A minibinder for a YiiX/YebB-like cysteine hydrolase

The surface this binder covers has two main parts: a helical stretch rich in hydrophobic side chains, and a region of strand and loop beside it, with charged residues around both. It belongs to a YiiX/YebB-like N1pC/P60 family cysteine hydrolase from Arcobacteraceae, and the sequence shown may be a single domain of that protein. All structures here are models, and every effect on binding is a computed estimate that no experiment has checked.

Target sequence: MKKIFILFIFIPYYIFSETINLDRFKSGDIIFRKENSFLSDIFSKIDSFDYSHVGLVIKNNSNIFIYHMENEEDKSQDLKIEPISIFLENYQKYSTIRLKAPIDKEKLNFILNSYKNDKNLKFDLSFKLNNGDSNLYCSEFVNEIYKKLIGKNIYSYLYNILGEEGITIKSIYLNKNLFDIVEKK

Starting binder, 66 residues: SSKKFIRDALNVLPWLTERLIKLLGEGDPEHDEKIEFIIELIIEIAAELIKQAIRDANGDDDDDDD

Structure prediction before any mutation:
């Protein structure tokens, strides 16, 4: 009888599929990630924060994509759009927050399409630290999307631990007036 | 990749150094903890940059033909 062998195959698969609950994500959610890397640790130290990167969740039916700014060696544009499984493939921890008010999903998609089609994207959206603005590229992107979406900035303060003014991912995460924490893993 | 890290670290170090020089020039004792923290970060990044450069130099010796 080979029934025991079939059971062992399903147990690992079942455990893996329960690690990340995809039903907890909605379009407009803001996702925060910490990776196991030297520079990720440095940026966590600079901001005194558990996370070092941020992106925007877009859910189309059962497919979840993350829009985020990251420097790409072989690409001219720094906007990444990738499946959540790729965004989280090397995560140490992640957390999601959600706007308390309902979002206009049609407006969100319109705003995002304008960024996807902007071949002259001029934001300091690269992961570069060459003038003190580069720590803000991922957080600045998310703030600009939301500023167009709801008419206001989503940071709770402009400052980081090095005394340089900017939009930190921590200042977005801690904005309890606008967001609820949906998940911490 | 080590090449990406080296490039990114070489961008971070000037920025941290510029901030350090600014804080030192202000001479405000309230900045002493920030100054120590920035110096520590510079040392950590420089040490990792040197380690990566050494690994890259060993790989550039073409010893993989053995």
């Amino acid at each position: 009888m080979k029934k025991i062998f079939i059971l062992f195959i399903f147990i690992p698969y079942y455990i893996f599929s329960e690690t990340i609950n995809l039903d907890r994500f909605k379009s407009g959610d803001i996702i925060f990630r910490k990776e196991n890397s030297f520079l990720s640790d440095i940026f966590s130290k600079i901001d005194s924060f558990d996370y070092s990167h941020v992106g925007l969740v877009i859910k189309n039916n059962s497919n979840i994509f993350i829009y985020h700014m990251e420097n790409e060696e072989d690409k001219s544009q720094d906007l990444k759009i990738e499946p959540i499984s790729i965004f989280l493939e090397n995560y140490q921890k992640y957390s999601t927050i959600r706007l308390k008010a309902p979002i206009d999903k049609e407006k969100l998609n319109f705003i995002l399409n304008s960024y996807k089609n902007d071949k002259n994207l001029k934001f300091d959206l690269s992961f570069k630290l060459n003038n003190g603005d580069s720590n803000l590229y991922c957080s600045e992107f998310v703030n600009e999307i939301y500023k167009k979406l709801i008419g206001k900035n989503i940071y709770s303060y402009l400052y980081n631990i090095l005394g340089e003014e900017g939009i930190t991912i921590k200042s977005i995460y801690l904005n309890k007036n606008l967001f609820d924490i949906v998940e911490k893993k | 990749s080590s090449k990406k890290f080296i490039r990114d670290a070489l961008n971070v170090l000037p920025w941290l150094t510029e901030r350090l020089i600014k804080l030192l020039g202000e001479g405000d004792p309230e900045h002493d903890e920030k100054i120590e923290f920035i110096i520590e970060l510079i040392i950590e990044i420089a040490a990792e940059l040197i380690k990566q450069a050494i690994r890259d130099a060993n790989g550039d010796d073409d010893d993989d033909d053995d």

The binder meets the target with two helices. From helix 1, F5 lies against target F38 and L39, R7 forms a salt bridge with target E73, and W15 reaches target I46, L129 and L162. From helix 2, F37, L41, I45 and E48 line the target's helical stretch, I38 touches target L162, and E44 pairs with target K45. Each mutant is made from the running best, initially this design, and compared with it.

Problem. What happens when helix 2 receives K34T and I45V?

Solution. Predicted binding is stronger, and this mutant becomes the running best. Binder K34 only grazes target I161 and G163, whereas the shorter, branched threonine settles against target L162. Binder V45 keeps the isoleucine's contacts with target F38 and I42. The new contact may explain the gain, but the two replacements are not tested separately.

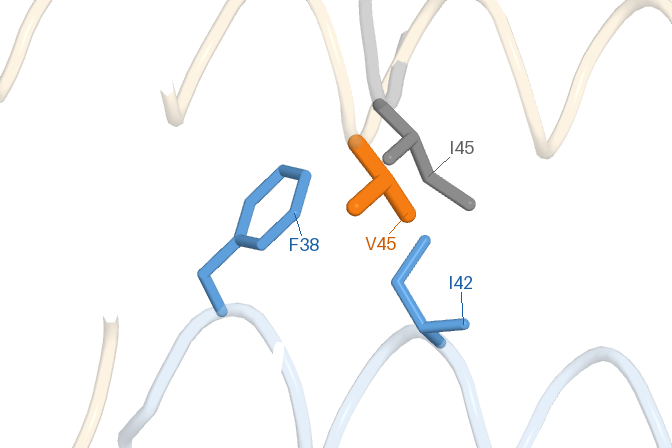
I45V beside target F38 and I42, with the old side chain in gray, the new one in orange and target residues in blue. Dashes in these pictures mark polar contacts in a single prediction; the description keeps to bonds found in a majority of the models.

Problem. How does the binder respond to L10K and I21T, both in helix 1?

Solution. The mutant is a poorer predicted binder and is set aside. Neither position holds a lasting contact with the target before or after, so the contacts offer no explanation. Trading two hydrophobic side chains for polar ones could unsettle the binder's own fold.

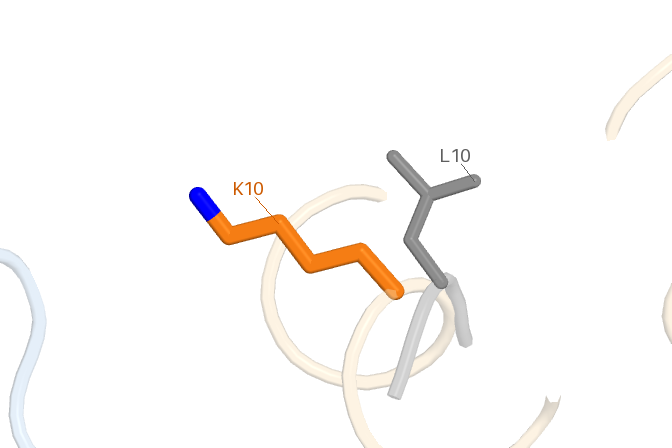
L10K, with no target residue near enough to be drawn.

Problem. What follows from R7S in helix 1 with E44F in helix 2?

Solution. The modelled interface deteriorates. Binder S7 can hydrogen-bond to target E73, but lacks the arginine's salt bridge. Binder F44 lies against target F38 and I42, giving up the glutamate's salt bridge with target K45. Elsewhere, binder K4, F5 and V12 lose their contacts with target E70, L39 and F43, respectively. Added hydrophobic contact apparently cannot make up for these losses, and neither replacement is kept.

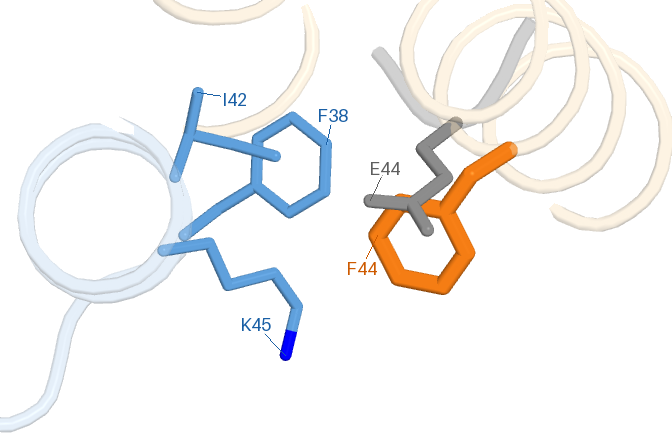
E44F with target F38, I42 and K45.

Problem. Suppose helix 2 exchanges acidic residues for nonpolar ones through D32A, E48A and D56V. What is the effect?

Solution. Predicted binding is weaker, so the running best stands. Binder positions 32 and 56 make no regular contact with the target in either form, and A48 still touches target F38 as the glutamate does. However, binder K4 loses its salt bridge with target E70, and binder F5 leaves target L39. The local contacts do not explain why helix 1 is affected.

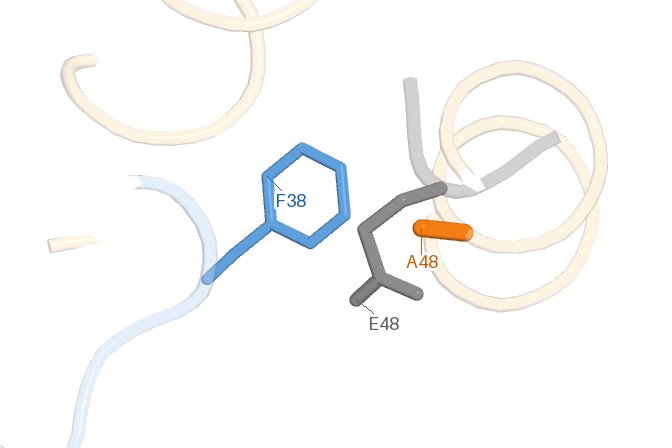
E48A next to target F38.

Problem. What if E48A is combined instead with N11Y and W15F in helix 1?

Solution. This combination is predicted to impair binding and is dropped. Binder Y11, like the asparagine, only brushes target N71, and A48 stays against target F38. Binder W15 spans target I46, I161 and L162, while the smaller phenylalanine retains only L162. Binder L41 gains contact with target K45. The reduced reach at position 15 cannot be singled out as the cause, especially as E48A also appears in the previous mutant.

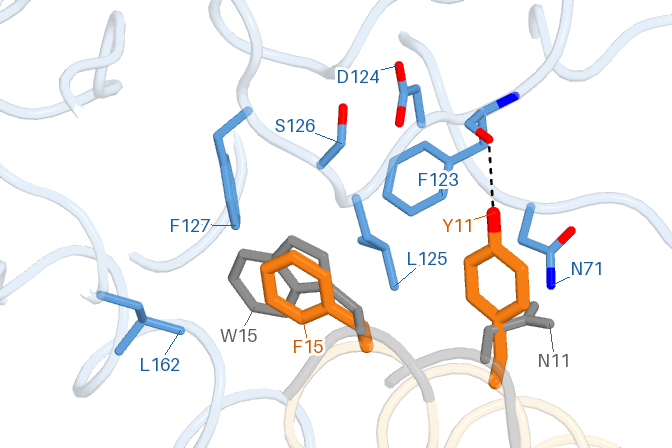
W15F and N11Y with target N71, the stretch from F123 to F127, and L162.

Problem. How do D8M in helix 1 and I38V and L41I in helix 2 affect the complex?

Solution. Predicted binding is far weaker, and none of them is retained. In the running best, binder D8 touches target L39, binder I38 meets target L162, and binder L41 rests on target I42 and I46. The mutant cannot be placed reliably, so its contacts are unknown. Shortening one side chain and moving the branch point of another may spoil a close hydrophobic fit, though the methionine could also contribute.

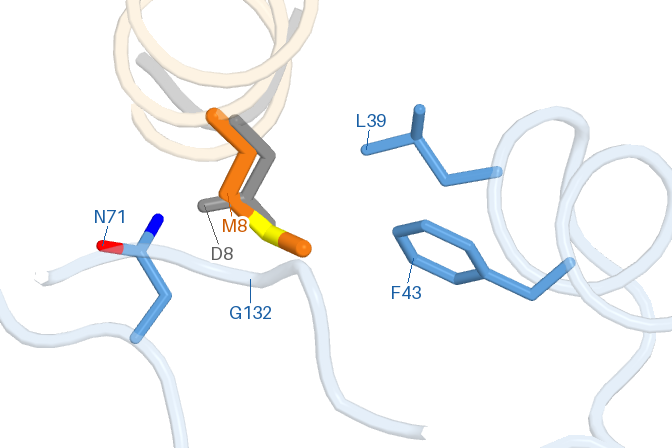
D8M with target L39, F43, N71 and G132.

Problem. What comes of W15M in helix 1 together with E48P in helix 2?

Solution. The modelled interface deteriorates sharply, and the mutant is discarded. Binder M15 keeps target L162 but exchanges I46 and I161 for S126 and F127. Binder E18 gains a salt bridge with target K128, and binder R19 hydrogen-bonds to the backbone of target S126 and I161. Against that, binder P48 loses target F38, and binder K4, F5 and V12 let go of target E70, L39 and F43. Proline cannot donate the backbone hydrogen bond a helix needs, which makes it a plausible culprit.

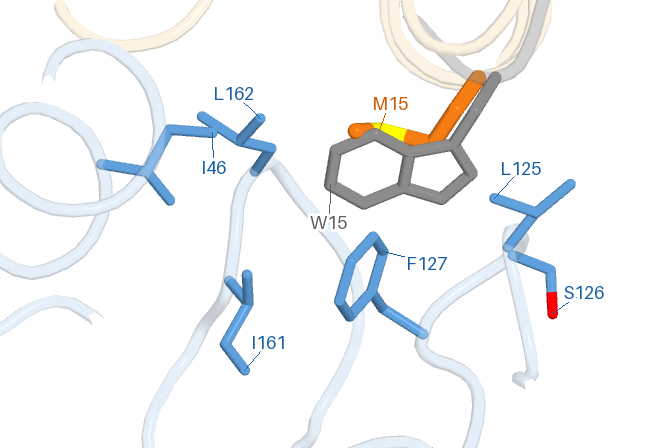
W15M with target I46, L125, S126, F127, I161 and L162.

Problem. What do F5W and K22Y in helix 1 do alongside E48L in helix 2?

Solution. They make a much poorer predicted binder and are not carried forward. Beforehand, binder F5 sits against target F38 and L39, binder E48 also touches target F38, and binder K22 pairs with target E164. Afterwards there is no dependable model of the complex. Tyrosine cannot supply the lysine's positive charge, and tryptophan may crowd the site that phenylalanine occupies.

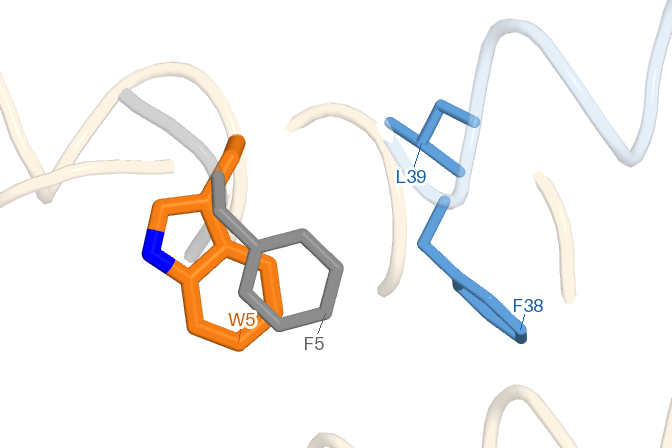
F5W beside target F38 and L39.

Problem. How does helix 2 fare with F37L and A47P?

Solution. Predicted binding is much weaker, leaving the running best in place. Binder F37 spans target K45, I46 and L162, linking both parts of the site, while binder A47 has no persistent target contact. The mutant's position on the target is uncertain. Leucine may be too small to replace the ring, and proline may distort the helix even without touching the target.

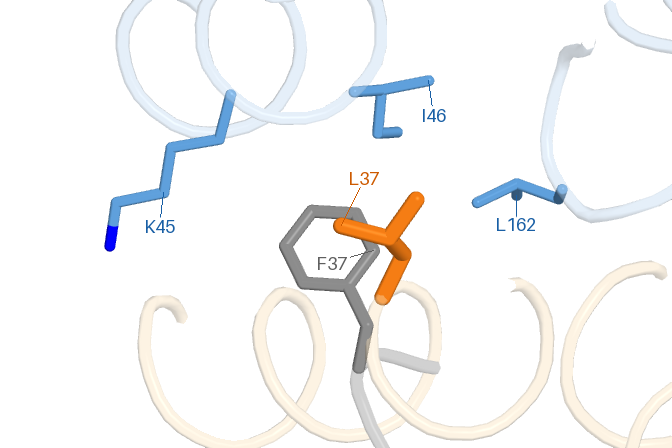
F37L overlaid on the running best, with target K45, I46 and L162.

Problem. What is the result of P14A, W15M and G25D, all in helix 1?

Solution. The modelled interface improves greatly, and this mutant becomes the running best. Binder positions 14 and 25 have no sustained target contact before or after. Binder M15 keeps only target L162 of the tryptophan's partners, and binder L41 shifts from target I42 to K45, so the contacts do not account for the gain. Proline and glycine both tend to destabilize helices, and replacing them may steady helix 1. The result also strengthens the suspicion that E48P harms the earlier W15M mutant.

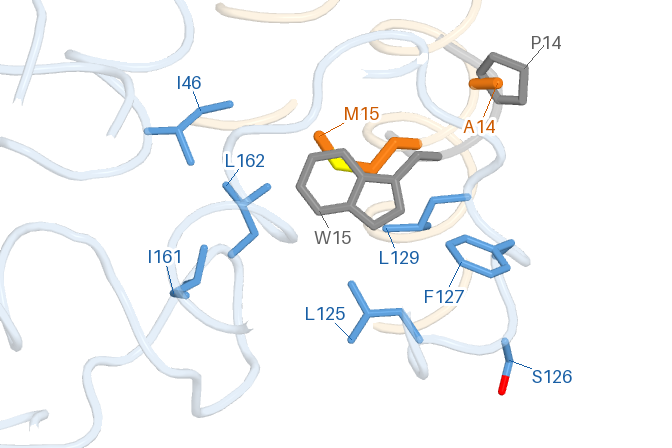
W15M and P14A with target I46, L125, S126, F127, L129, I161 and L162.

Problem. What happens with F5L and R19K in helix 1 and F37Y in helix 2?

Solution. These replacements are predicted to impair binding and are left behind. Binder L5 holds target L39 but loses F38. Binder K19 preserves the arginine's salt bridge with target E164, yet leans on target L129 instead of L162. Binder Y37 hydrogen-bonds to the backbone of target K45, giving up the phenylalanine's packing with target K45 and L162. Chemically conservative changes thus thin out the contact with target F38 and L162, a likely reason for the decline.

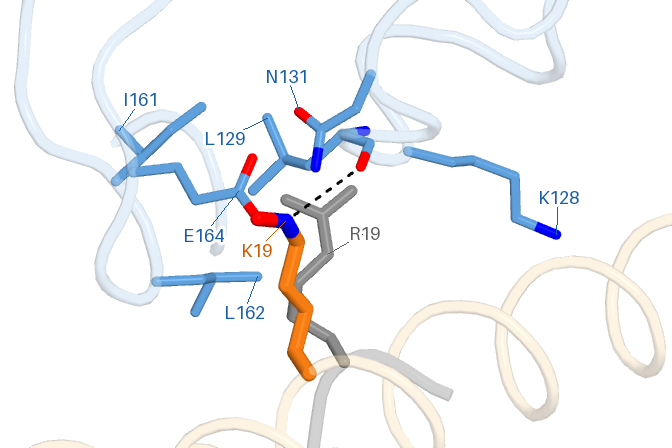
R19K with target K128, L129, N131, I161, L162 and E164.

Problem. What if M15L in helix 1 accompanies I38V and L41W in helix 2?

Solution. The mutant is a far poorer predicted binder and is not kept. In the running best, binder M15 and I38 both meet target L162, and binder L41 lies against target K45 and I46. No trustworthy arrangement emerges for the mutant. Tryptophan may be too bulky at position 41, or valine too short at 38. As before, positions 38 and 41 change together, so their effects cannot be separated.

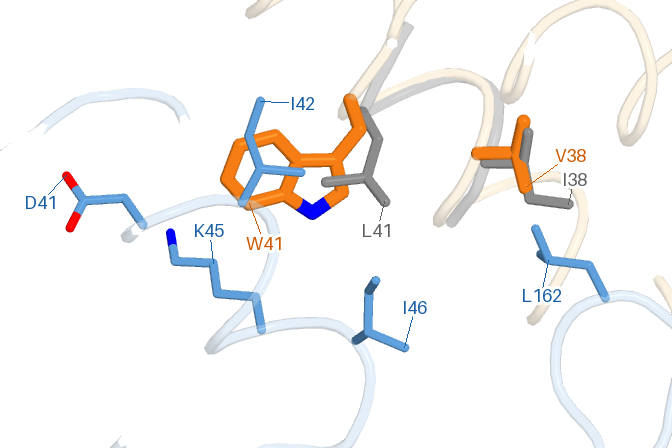
L41W and I38V with target D41, I42, K45, I46 and L162.

Problem. What follows when M15W and V45I restore two starting residues, with E26A added in helix 1?

Solution. Predicted binding is essentially unchanged, and the running best stays. Binder W15 adds target I46, F127 and I161 to the methionine's contact with L162, while binder R19 loses its own contact with L162. Binder I45 meets target F38 and I42 just as valine does, and position 26 remains out of contact. This suggests that the earlier gains owe more to K34T and to P14A or G25D than to the replacements reversed here.

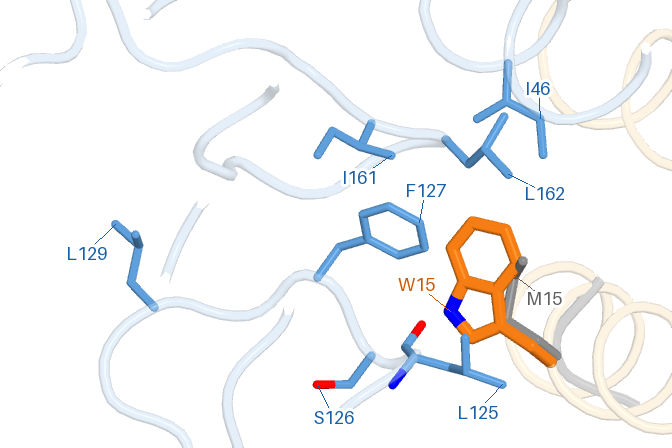
M15W with target I46, L125, S126, F127, L129, I161 and L162.

Problem. How does the complex respond to M15E in helix 1 and I38S in helix 2?

Solution. The pair is predicted to impair binding severely and is rejected. Both original binder side chains rest against target L162, and the mutant has no reliably modelled contacts to compare. A charged glutamate and a small polar serine probably make poor partners for that leucine.

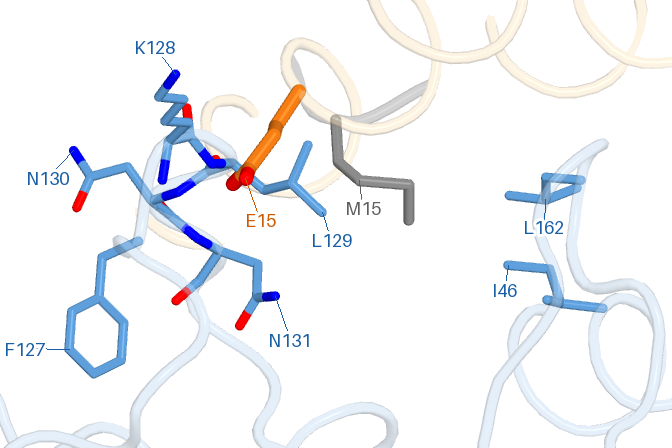
M15E overlaid on the running best, with target I46, the stretch from F127 to N131, and L162.

Problem. What is the effect of L16W in helix 1 with E44D in helix 2?

Solution. Predicted binding is far weaker, and neither replacement is adopted. Binder L16 only skims target L162, while binder E44 lies along target F38 and I42 and pairs with target K45. The mutant cannot be positioned with confidence. Aspartate keeps the charge but may lack the reach for both jobs, and the large tryptophan could disturb the binder's own packing.

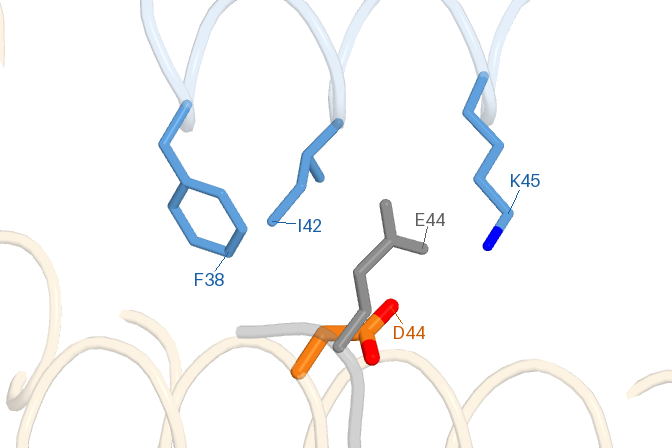
E44D with target F38, I42 and K45.

The best design overall carries K34T, I45V, P14A, W15M and G25D. Its predicted binding is far stronger than that of the starting design, and its interface is modelled with confidence.

Final binder: SSKKFIRDALNVLAMLTERLIKLLDEGDPEHDETIEFIIELIIEVAAELIKQAIRDANGDDDDDDD

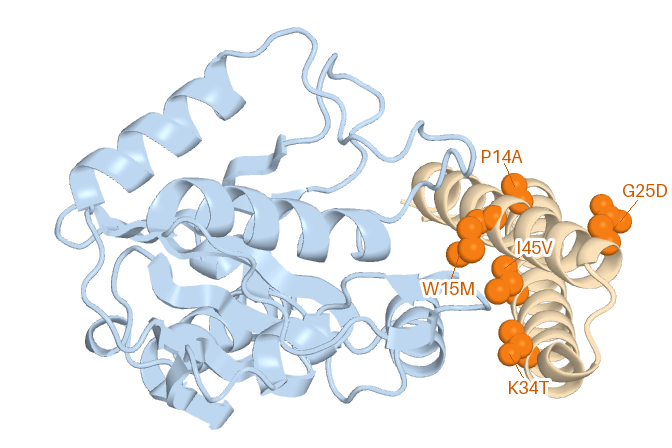
The final complex, with the target in pale blue, the binder in pale orange and side chains that differ from the start as orange spheres.

What does this target want from a binder? The predictions favor close nonpolar contact with target L162, supplied by binder M15, T34, F37 and I38 and the long side chain of R19. They also favor covering target F38, L39, I42, F43 and I46 with binder F5, V12, L41 and V45 and the carbon chains of E44 and E48. Phenylalanine appears suited to binder positions 5 and 37, while position 15 seems to accept methionine or tryptophan, and position 45 valine or isoleucine.

Around these contacts, the models favor complementary charges: binder K4 with target E70, binder R7 with target E73, binder R19 and K22 with target E164, and binder E44 with target K45. They disfavor combinations that put proline in a helix, remove these salt bridges, place polar residues at binder positions 15 and 38, or reshape binder I38 and L41. Because the replacements always come in groups, each preference is an inference about the individual residue.